Student: How does a binder cover a patch of exposed leucines and small helical residues while also satisfying the mixed charges around its rim? That is the problem at this site on a phage-related tail protein from Alphaproteobacteria.

The target sequence: MTEAIAEIRTVALDAPIQRGEQTIESIQIRKPKSGELRGLALVELGQLKVDALTKLLPRVTMPMLTPAEVSNMDPADLLACGAEIGSFLLQRAQRTDALDR

The starting minibinder, of 93 residues: SAREEKGERVWPALYVAIDVIDEFGKPPEEEIEELKRLAREVLEAFAVSSEAGLRAVRETLAVMRRVIDKYYSPEDADTLYRLLRKIWRLAQQ

Tutor: The binder lays its first and fourth helices across that patch. Every structure and binding effect we discuss is computed, and none is measured. Each round is compared with the template, the best design so far.

Student: Round one is Trp11Tyr/Asp19Arg, in the binder's first helix. Trp11 rests on target Leu90, while Asp19 forms a salt bridge with target Lys49 and a hydrogen bond to the backbone of target Val50.

Tutor: The variant is predicted to bind more weakly, and has no reliable pose. Arginine may be repelled by Lys49, but this pair cannot separate the two substitutions.

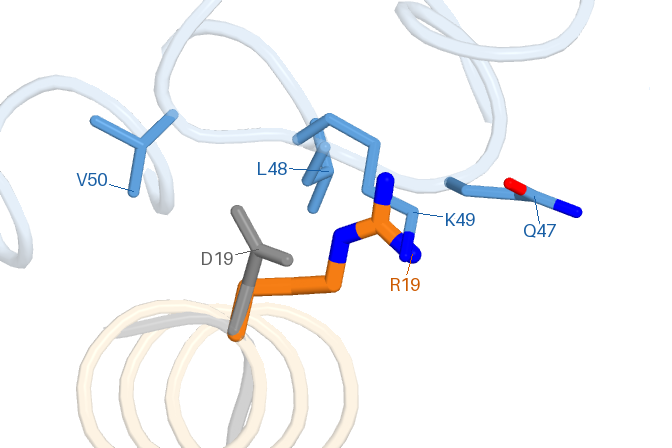
Asp19Arg overlaid on the template's pose near target Gln47 to Val50, with the old side chain gray, the new one orange and target residues blue. The close-ups each come from a single predicted structure, whose polar contacts are dashed; the text follows the consensus of the predictions, so the two can differ.

Student: What about Trp11Phe/Asp19Arg, which alters the same contacts?

Tutor: Predicted affinity decreases here too, and the binder's placement is uncertain. Both variants lose the large indole ring and reverse a charge, so either could be responsible.

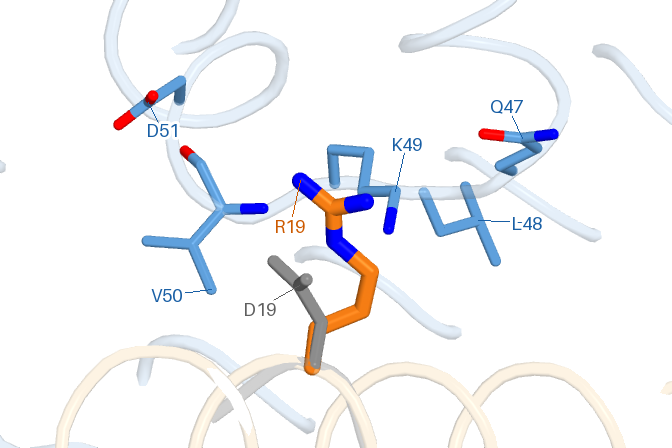
Asp19Arg overlaid on the template's pose beside target Lys49, Val50 and Asp51.

Student: Next is Glu4Val/Lys86Arg. Glu4 has no lasting target contact. Lys86, in the fourth helix, pairs with target Asp14 and leans on target Leu79.

Tutor: Predicted binding is about the same, so the template stays. Val4 makes no steady contact either. Arg86 bridges to target Asp14 and Asp77 and hydrogen bonds to the target backbone at Ala12 and Ala76. Those extra polar bonds may only repay the cost of displacing water.

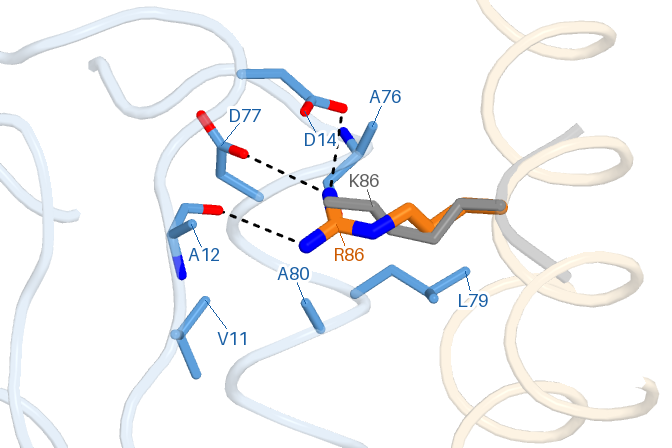
Lys86Arg among target Ala12, Asp14, Ala76, Asp77 and Leu79.

Student: Trp11Tyr/Tyr15Leu changes two aromatics of the first helix, which lie against target Leu90 and Leu48 respectively.

Tutor: This design is predicted to bind far more tightly and becomes the template. Tyr11 only grazes Leu90, Leu15 fits against target Gln47 and Leu48, and binder Glu8 gains a hydrogen bond to target Gln94. Smaller side chains may let the helix seat better, though neither substitution can be credited alone.

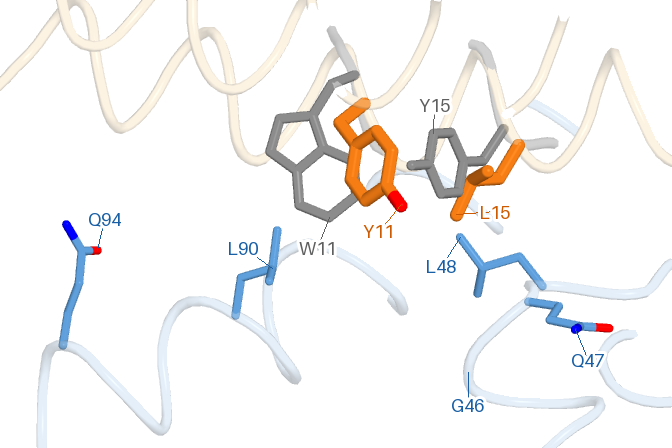
Tyr15Leu and Trp11Tyr with target Gln47, Leu48, Leu90 and Gln94.

Student: Binder Ala13 touches target Leu79. What does Ala13Lys do?

Tutor: It is expected to hurt badly, and no dependable pose emerges. A site that accommodates a methyl group probably has neither room for lysine nor a partner for its charge.

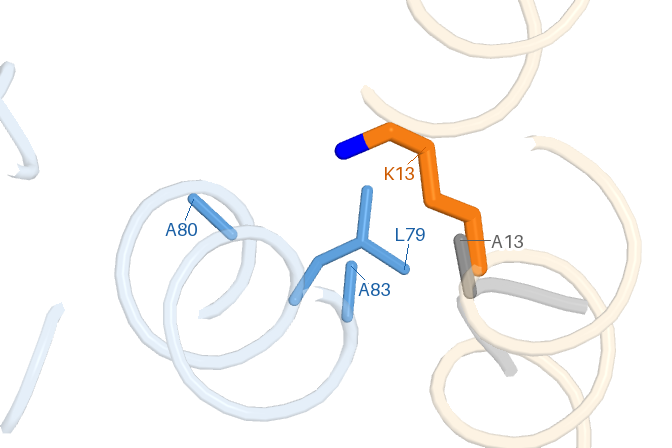
Ala13Lys facing target Leu79, Ala80 and Ala83.

Student: And Asp19Arg/Leu83Ala? Asp19 holds target Lys49 and the Val50 backbone, while Leu83, in the fourth helix, covers target Pro75, Ala76 and Leu79.

Tutor: The pair is computed to be strongly unfavorable, with no trustworthy arrangement to inspect. It plausibly weakens a polar anchor and a hydrophobic contact at once.

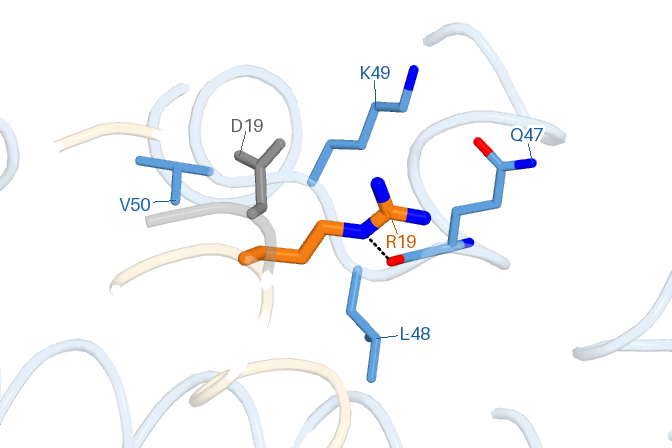
Asp19Arg beside target Gln47, Leu48, Lys49 and Val50.

Student: Round seven is Glu8Arg. That glutamate, early in the first helix, lies along target Leu90 and hydrogen bonds to target Gln94.

Tutor: Predicted affinity increases, and Arg8 joins the template. It keeps the Leu90 contact, and its backbone hydrogen bonds to the backbone of target Ser87. Arginine's long hydrocarbon stem and polar tip may suit this border between leucine and polar residues.

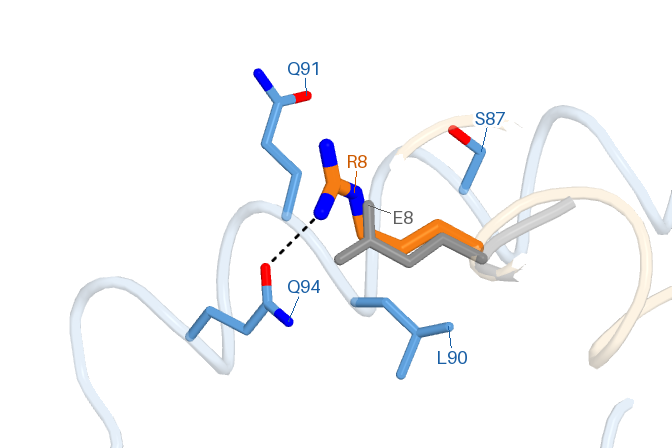
Glu8Arg near target Ser87, Leu90, Gln91 and Gln94.

Student: What happens with Lys86Met, where the lysine meets target Asp14 and Leu79?

Tutor: The design is predicted to bind much worse and cannot be placed with confidence. Methionine has similar length but no charge. Since arginine is tolerated here, the positive charge facing Asp14 is probably what matters.

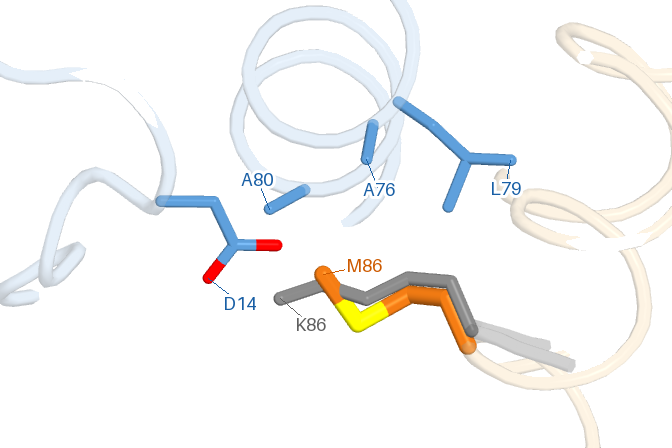
Lys86Met with target Asp14, Ala76, Leu79 and Ala80.

Student: Consider Arg8Leu/Leu83Phe. Arg8 contacts target Ser87 and Leu90, and Leu83 spans target Pro75, Ala76 and Leu79.

Tutor: Predicted affinity decreases sharply, and the binder shifts. Leu8 reaches target Leu90 and Gln91, while Phe83 keeps only Leu79. Binder Pro12 leaves target Leu48 and Ala83, and binder Ala13 leaves Leu79. The bulky ring may pry the helices off the patch, although losing Arg8 could contribute.

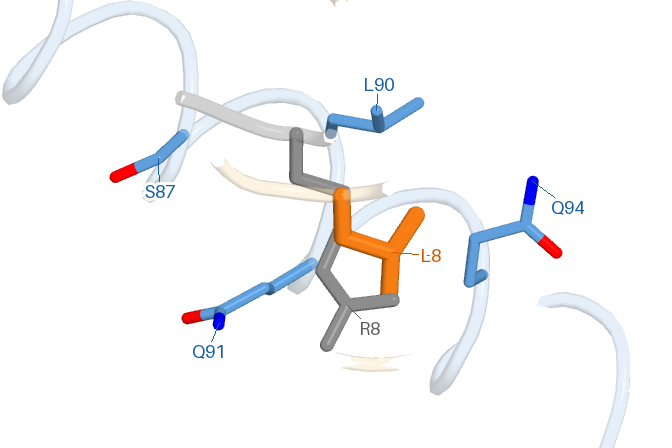
Arg8Leu beside target Ser87, Leu90, Gln91 and Gln94.

Student: Arg8Ala/Pro12Val replaces that same arginine, along with a proline nestled among target Leu48, Ala83, Gly86 and Leu90.

Tutor: Together they are expected to hurt greatly. Ala8 merely brushes target Ser87, and Val12 lacks the Leu90 contact. Binder Leu15 also loses target Gln47, and binder Val16 loses target Leu48. That suggests loosening along the helix, which either substitution might cause.

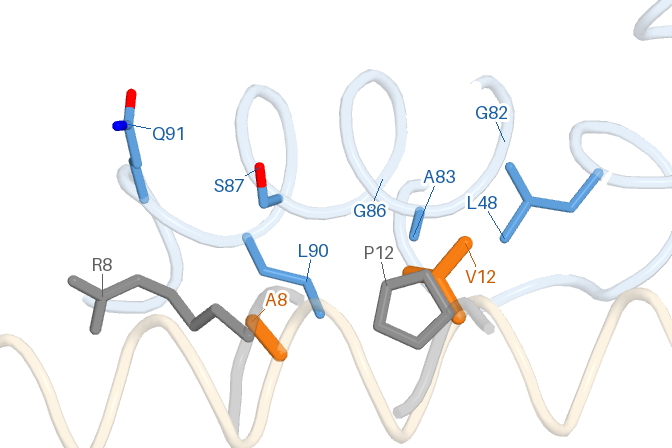
Pro12Val and Arg8Ala against target Leu48, Ala83, Gly86, Ser87 and Leu90.

Student: How about Ala13Glu/Leu83Arg? Both original residues touch target Leu79, and Leu83 also meets target Pro75 and Ala76.

Tutor: This variant is predicted to bind far more weakly, and its pose is unresolved. The likely cost is pressing charged groups onto a nonpolar surface, which offers nothing to replace their water.

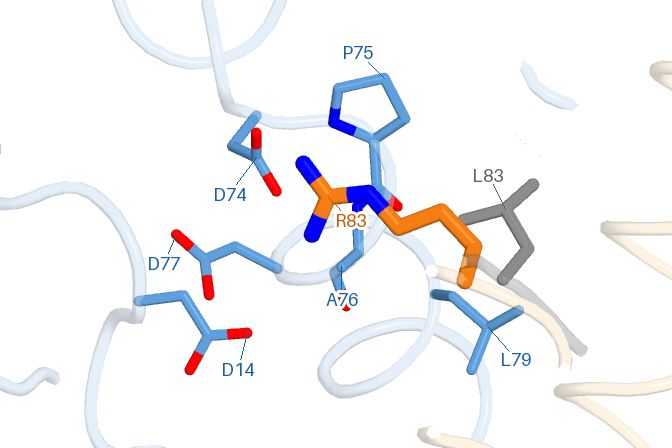
Leu83Arg overlaid on the template's pose near target Pro75, Ala76 and Leu79.

Student: Round twelve is Leu15Gln/Asp19Arg. Leu15 sits on target Gln47 and Leu48, next to where Asp19 engages target Lys49 and Val50.

Tutor: It is computed to be very unfavorable, again without a credible pose. Glutamine may be too polar to cover Leu48, but the accompanying charge reversal obscures its effect.

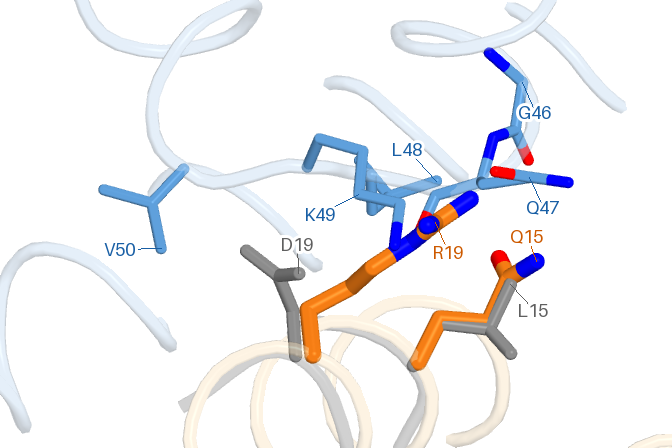
Asp19Arg and Leu15Gln overlaid on the template's pose along target Gly46 to Val50.

Student: What of Val16Ile/Arg82Tyr? Val16, in the first helix, fits among target Leu48, Leu79 and Gly82. Arg82, in the fourth, forms a salt bridge with target Asp74.

Tutor: Predicted affinity decreases steeply. Ile16 trades Leu48 for target Leu53, and Tyr82 hydrogen bonds to Asp74 and touches target Ala76. Binder Pro12 loses target Ala83, and binder Leu15 loses target Gln47. Either added bulk or the missing salt bridge could explain it.

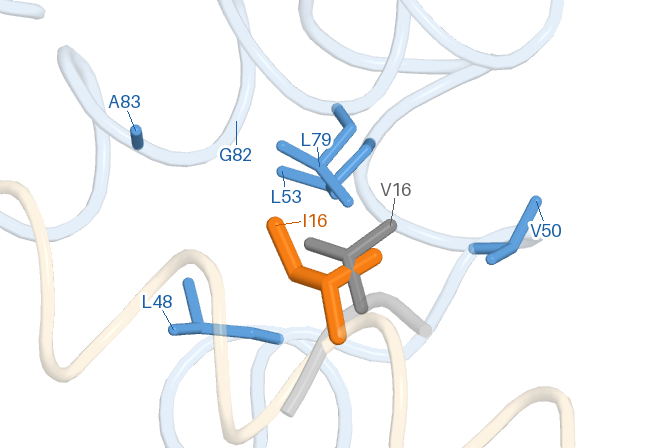
Val16Ile among target Leu48, Val50, Leu53, Leu79 and Gly82.

Student: Val16Ile/Leu83Val changes that valine again, now with the leucine over target Pro75, Ala76 and Leu79.

Tutor: It too is predicted to bind much worse. Val83 retains only Pro75, Ile16 makes the same trade, and binder Pro12 and Leu15 lose the same contacts. The repeated pattern suggests that isoleucine's extra carbon displaces the first helix, though Val16Ile is not tested alone.

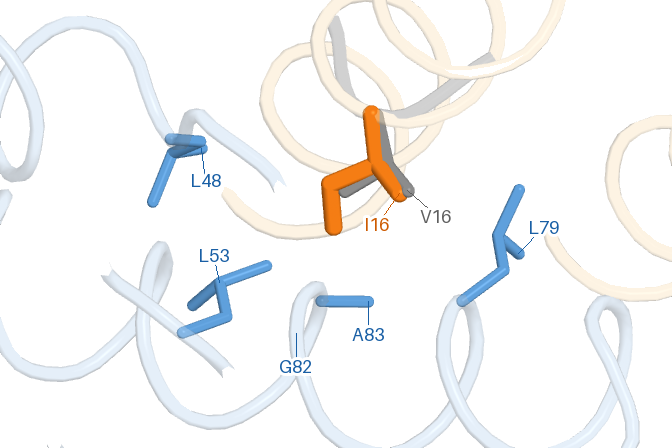
Val16Ile with target Leu48, Leu53, Leu79, Gly82 and Ala83.

Student: Next comes Arg8Tyr/Ala17Ile. Arg8 engages target Ser87 and Leu90, whereas Ala17 hardly reaches target Leu79.

Tutor: The pair is expected to hurt. Tyr8 lies against Ser87 and target Gln94 instead of Leu90, Ile17 still only skims Leu79, and binder Pro12 loses target Ala83. Poorer coverage of Leu90 is one possible reason.

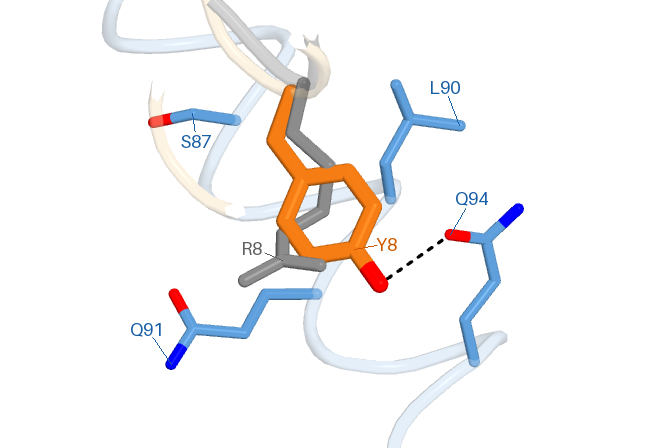
Arg8Tyr near target Ser87, Leu90, Gln91 and Gln94.

Student: And Asp19Arg by itself, replacing the partner of target Lys49 and the Val50 backbone?

Tutor: The binder is predicted to bind far more weakly, with no convincing pose. Here the loss belongs to one substitution. A carboxylate can both attract lysine and accept a hydrogen bond from a backbone NH. Arginine's side chain does neither, which probably contributes in the earlier pairs too.

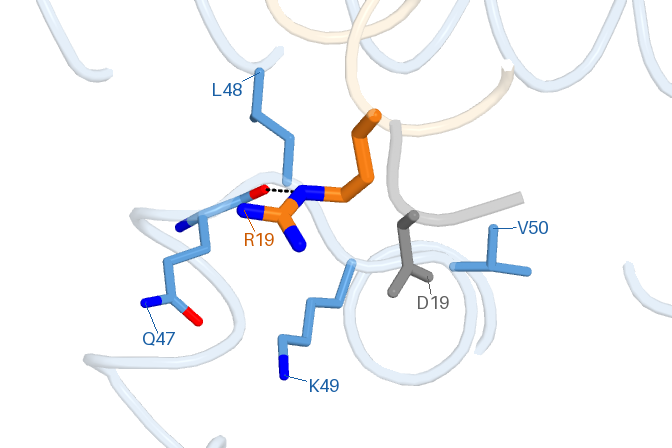
Asp19Arg facing target Gln47, Leu48, Lys49 and Val50.

Student: Round seventeen is Arg9Lys/Phe24Arg. Binder Arg9 pairs with target Glu84 but sits near the target's own Arg9. Phe24, late in the first helix, has no persistent target contact.

Tutor: This one is predicted to bind better, and both substitutions enter the template. Lys9 keeps the salt bridge and also rests against Glu84, though target Arg9 remains close. Arg24 just brushes target Pro75. Lysine may fit better, or Arg24 may complement nearby target acids, but the contacts do not settle it.

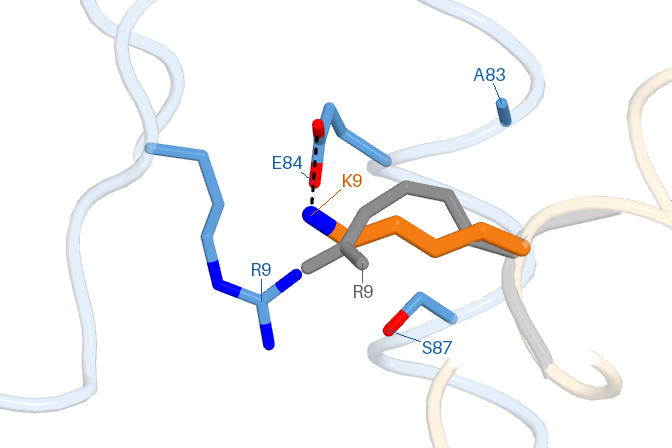
Binder Arg9Lys with target Arg9, Ala83, Glu84 and Ser87.

Student: What about Pro12Thr/Ile87Leu? Pro12 now touches target Leu48, Gly86 and Leu90, and Ile87, in the fourth helix, touches target Leu79.

Tutor: The combination is computed to be highly unfavorable. Yet both positions keep their partners, and Thr12 adds a hydrogen bond to the backbone of target Ala83. Binder Glu5 even gains a salt bridge to target Arg9, and binder Val16 reaches target Leu53. The contacts do not explain this result.

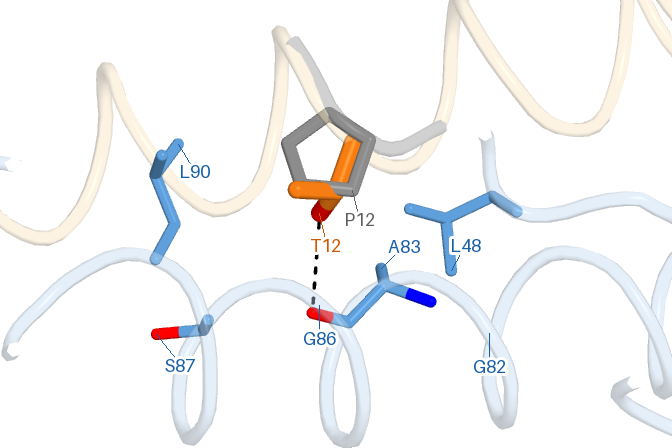
Pro12Thr among target Leu48, Ala83, Gly86 and Leu90.

Student: And Glu23Ile/Leu83Val? Glu23 lies near the like charge of target Asp51, and Leu83 covers target Pro75, Ala76 and Leu79.

Tutor: Predicted affinity is essentially unchanged, so the template stands. Ile23 meets target Val50, Val83 keeps Pro75 and Ala76 but loses Leu79, and binder Val16 gains target Leu53. Relieved repulsion may offset lost packing, or both substitutions may be nearly neutral.

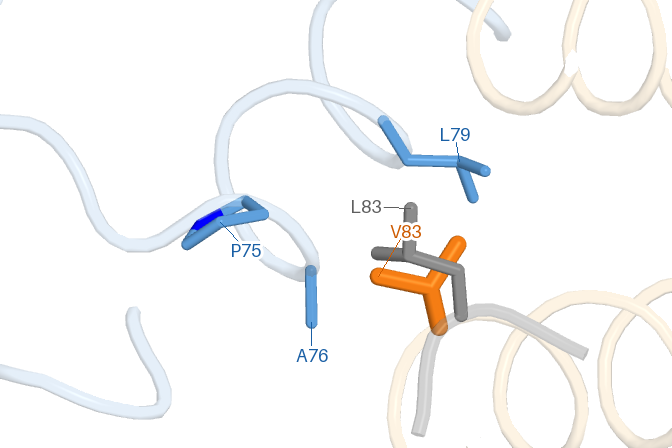
Leu83Val against target Pro75, Ala76 and Leu79.

Student: Which design ranks highest overall?

Tutor: The template from round seventeen, carrying Glu8Arg/Arg9Lys/Trp11Tyr/Tyr15Leu/Phe24Arg. It is predicted to bind far more tightly than the start, and its interface is modelled with confidence. In it, binder Arg8 lies on target Leu90 and hydrogen bonds to target Gln94.

Its sequence: SAREEKGRKVYPALLVAIDVIDERGKPPEEEIEELKRLAREVLEAFAVSSEAGLRAVRETLAVMRRVIDKYYSPEDADTLYRLLRKIWRLAQQ

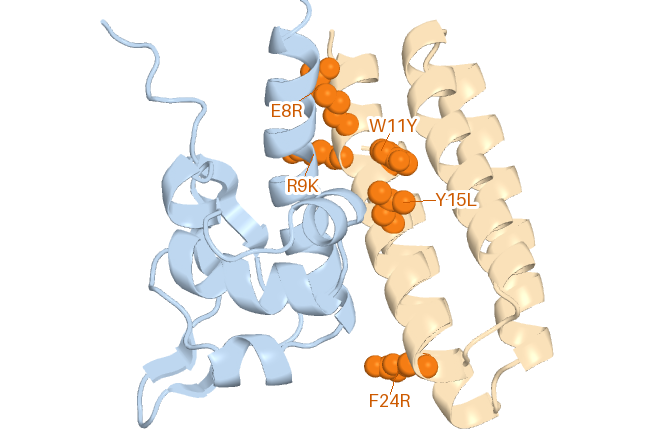
The whole final complex, with the target pale blue, the binder pale orange and side chains that differ from the start as orange spheres.

Student: So what does this target want from a binder?

Tutor: The predictions favor compact nonpolar side chains in the center. Binder Pro12, Ala13, Leu15 and Val16 cover the surface around target Leu48, Leu79, Gly82 and Gly86, while binder Thr79, Leu83 and Ile87 cover target Pro75, Ala76 and Leu79. On the binder, Tyr11 with Leu15 is preferred to the larger original pair.

At the rim, they favor an acid at binder position 19 for target Lys49 and the Val50 backbone, a positive charge at position 86 for target Asp14, and arginine at position 8 beside target Leu90. Binder Lys9 and Arg82 pair with target Glu84 and Asp74, though their separate value is untested.

They argue against reversing the charge at binder position 19, removing it at 86 or putting lysine at 13. Paired substitutions also warn, less certainly, against replacing Pro12, enlarging Val16, or putting a ring or a charge at 83. Extra contacts alone do not ensure tighter predicted binding.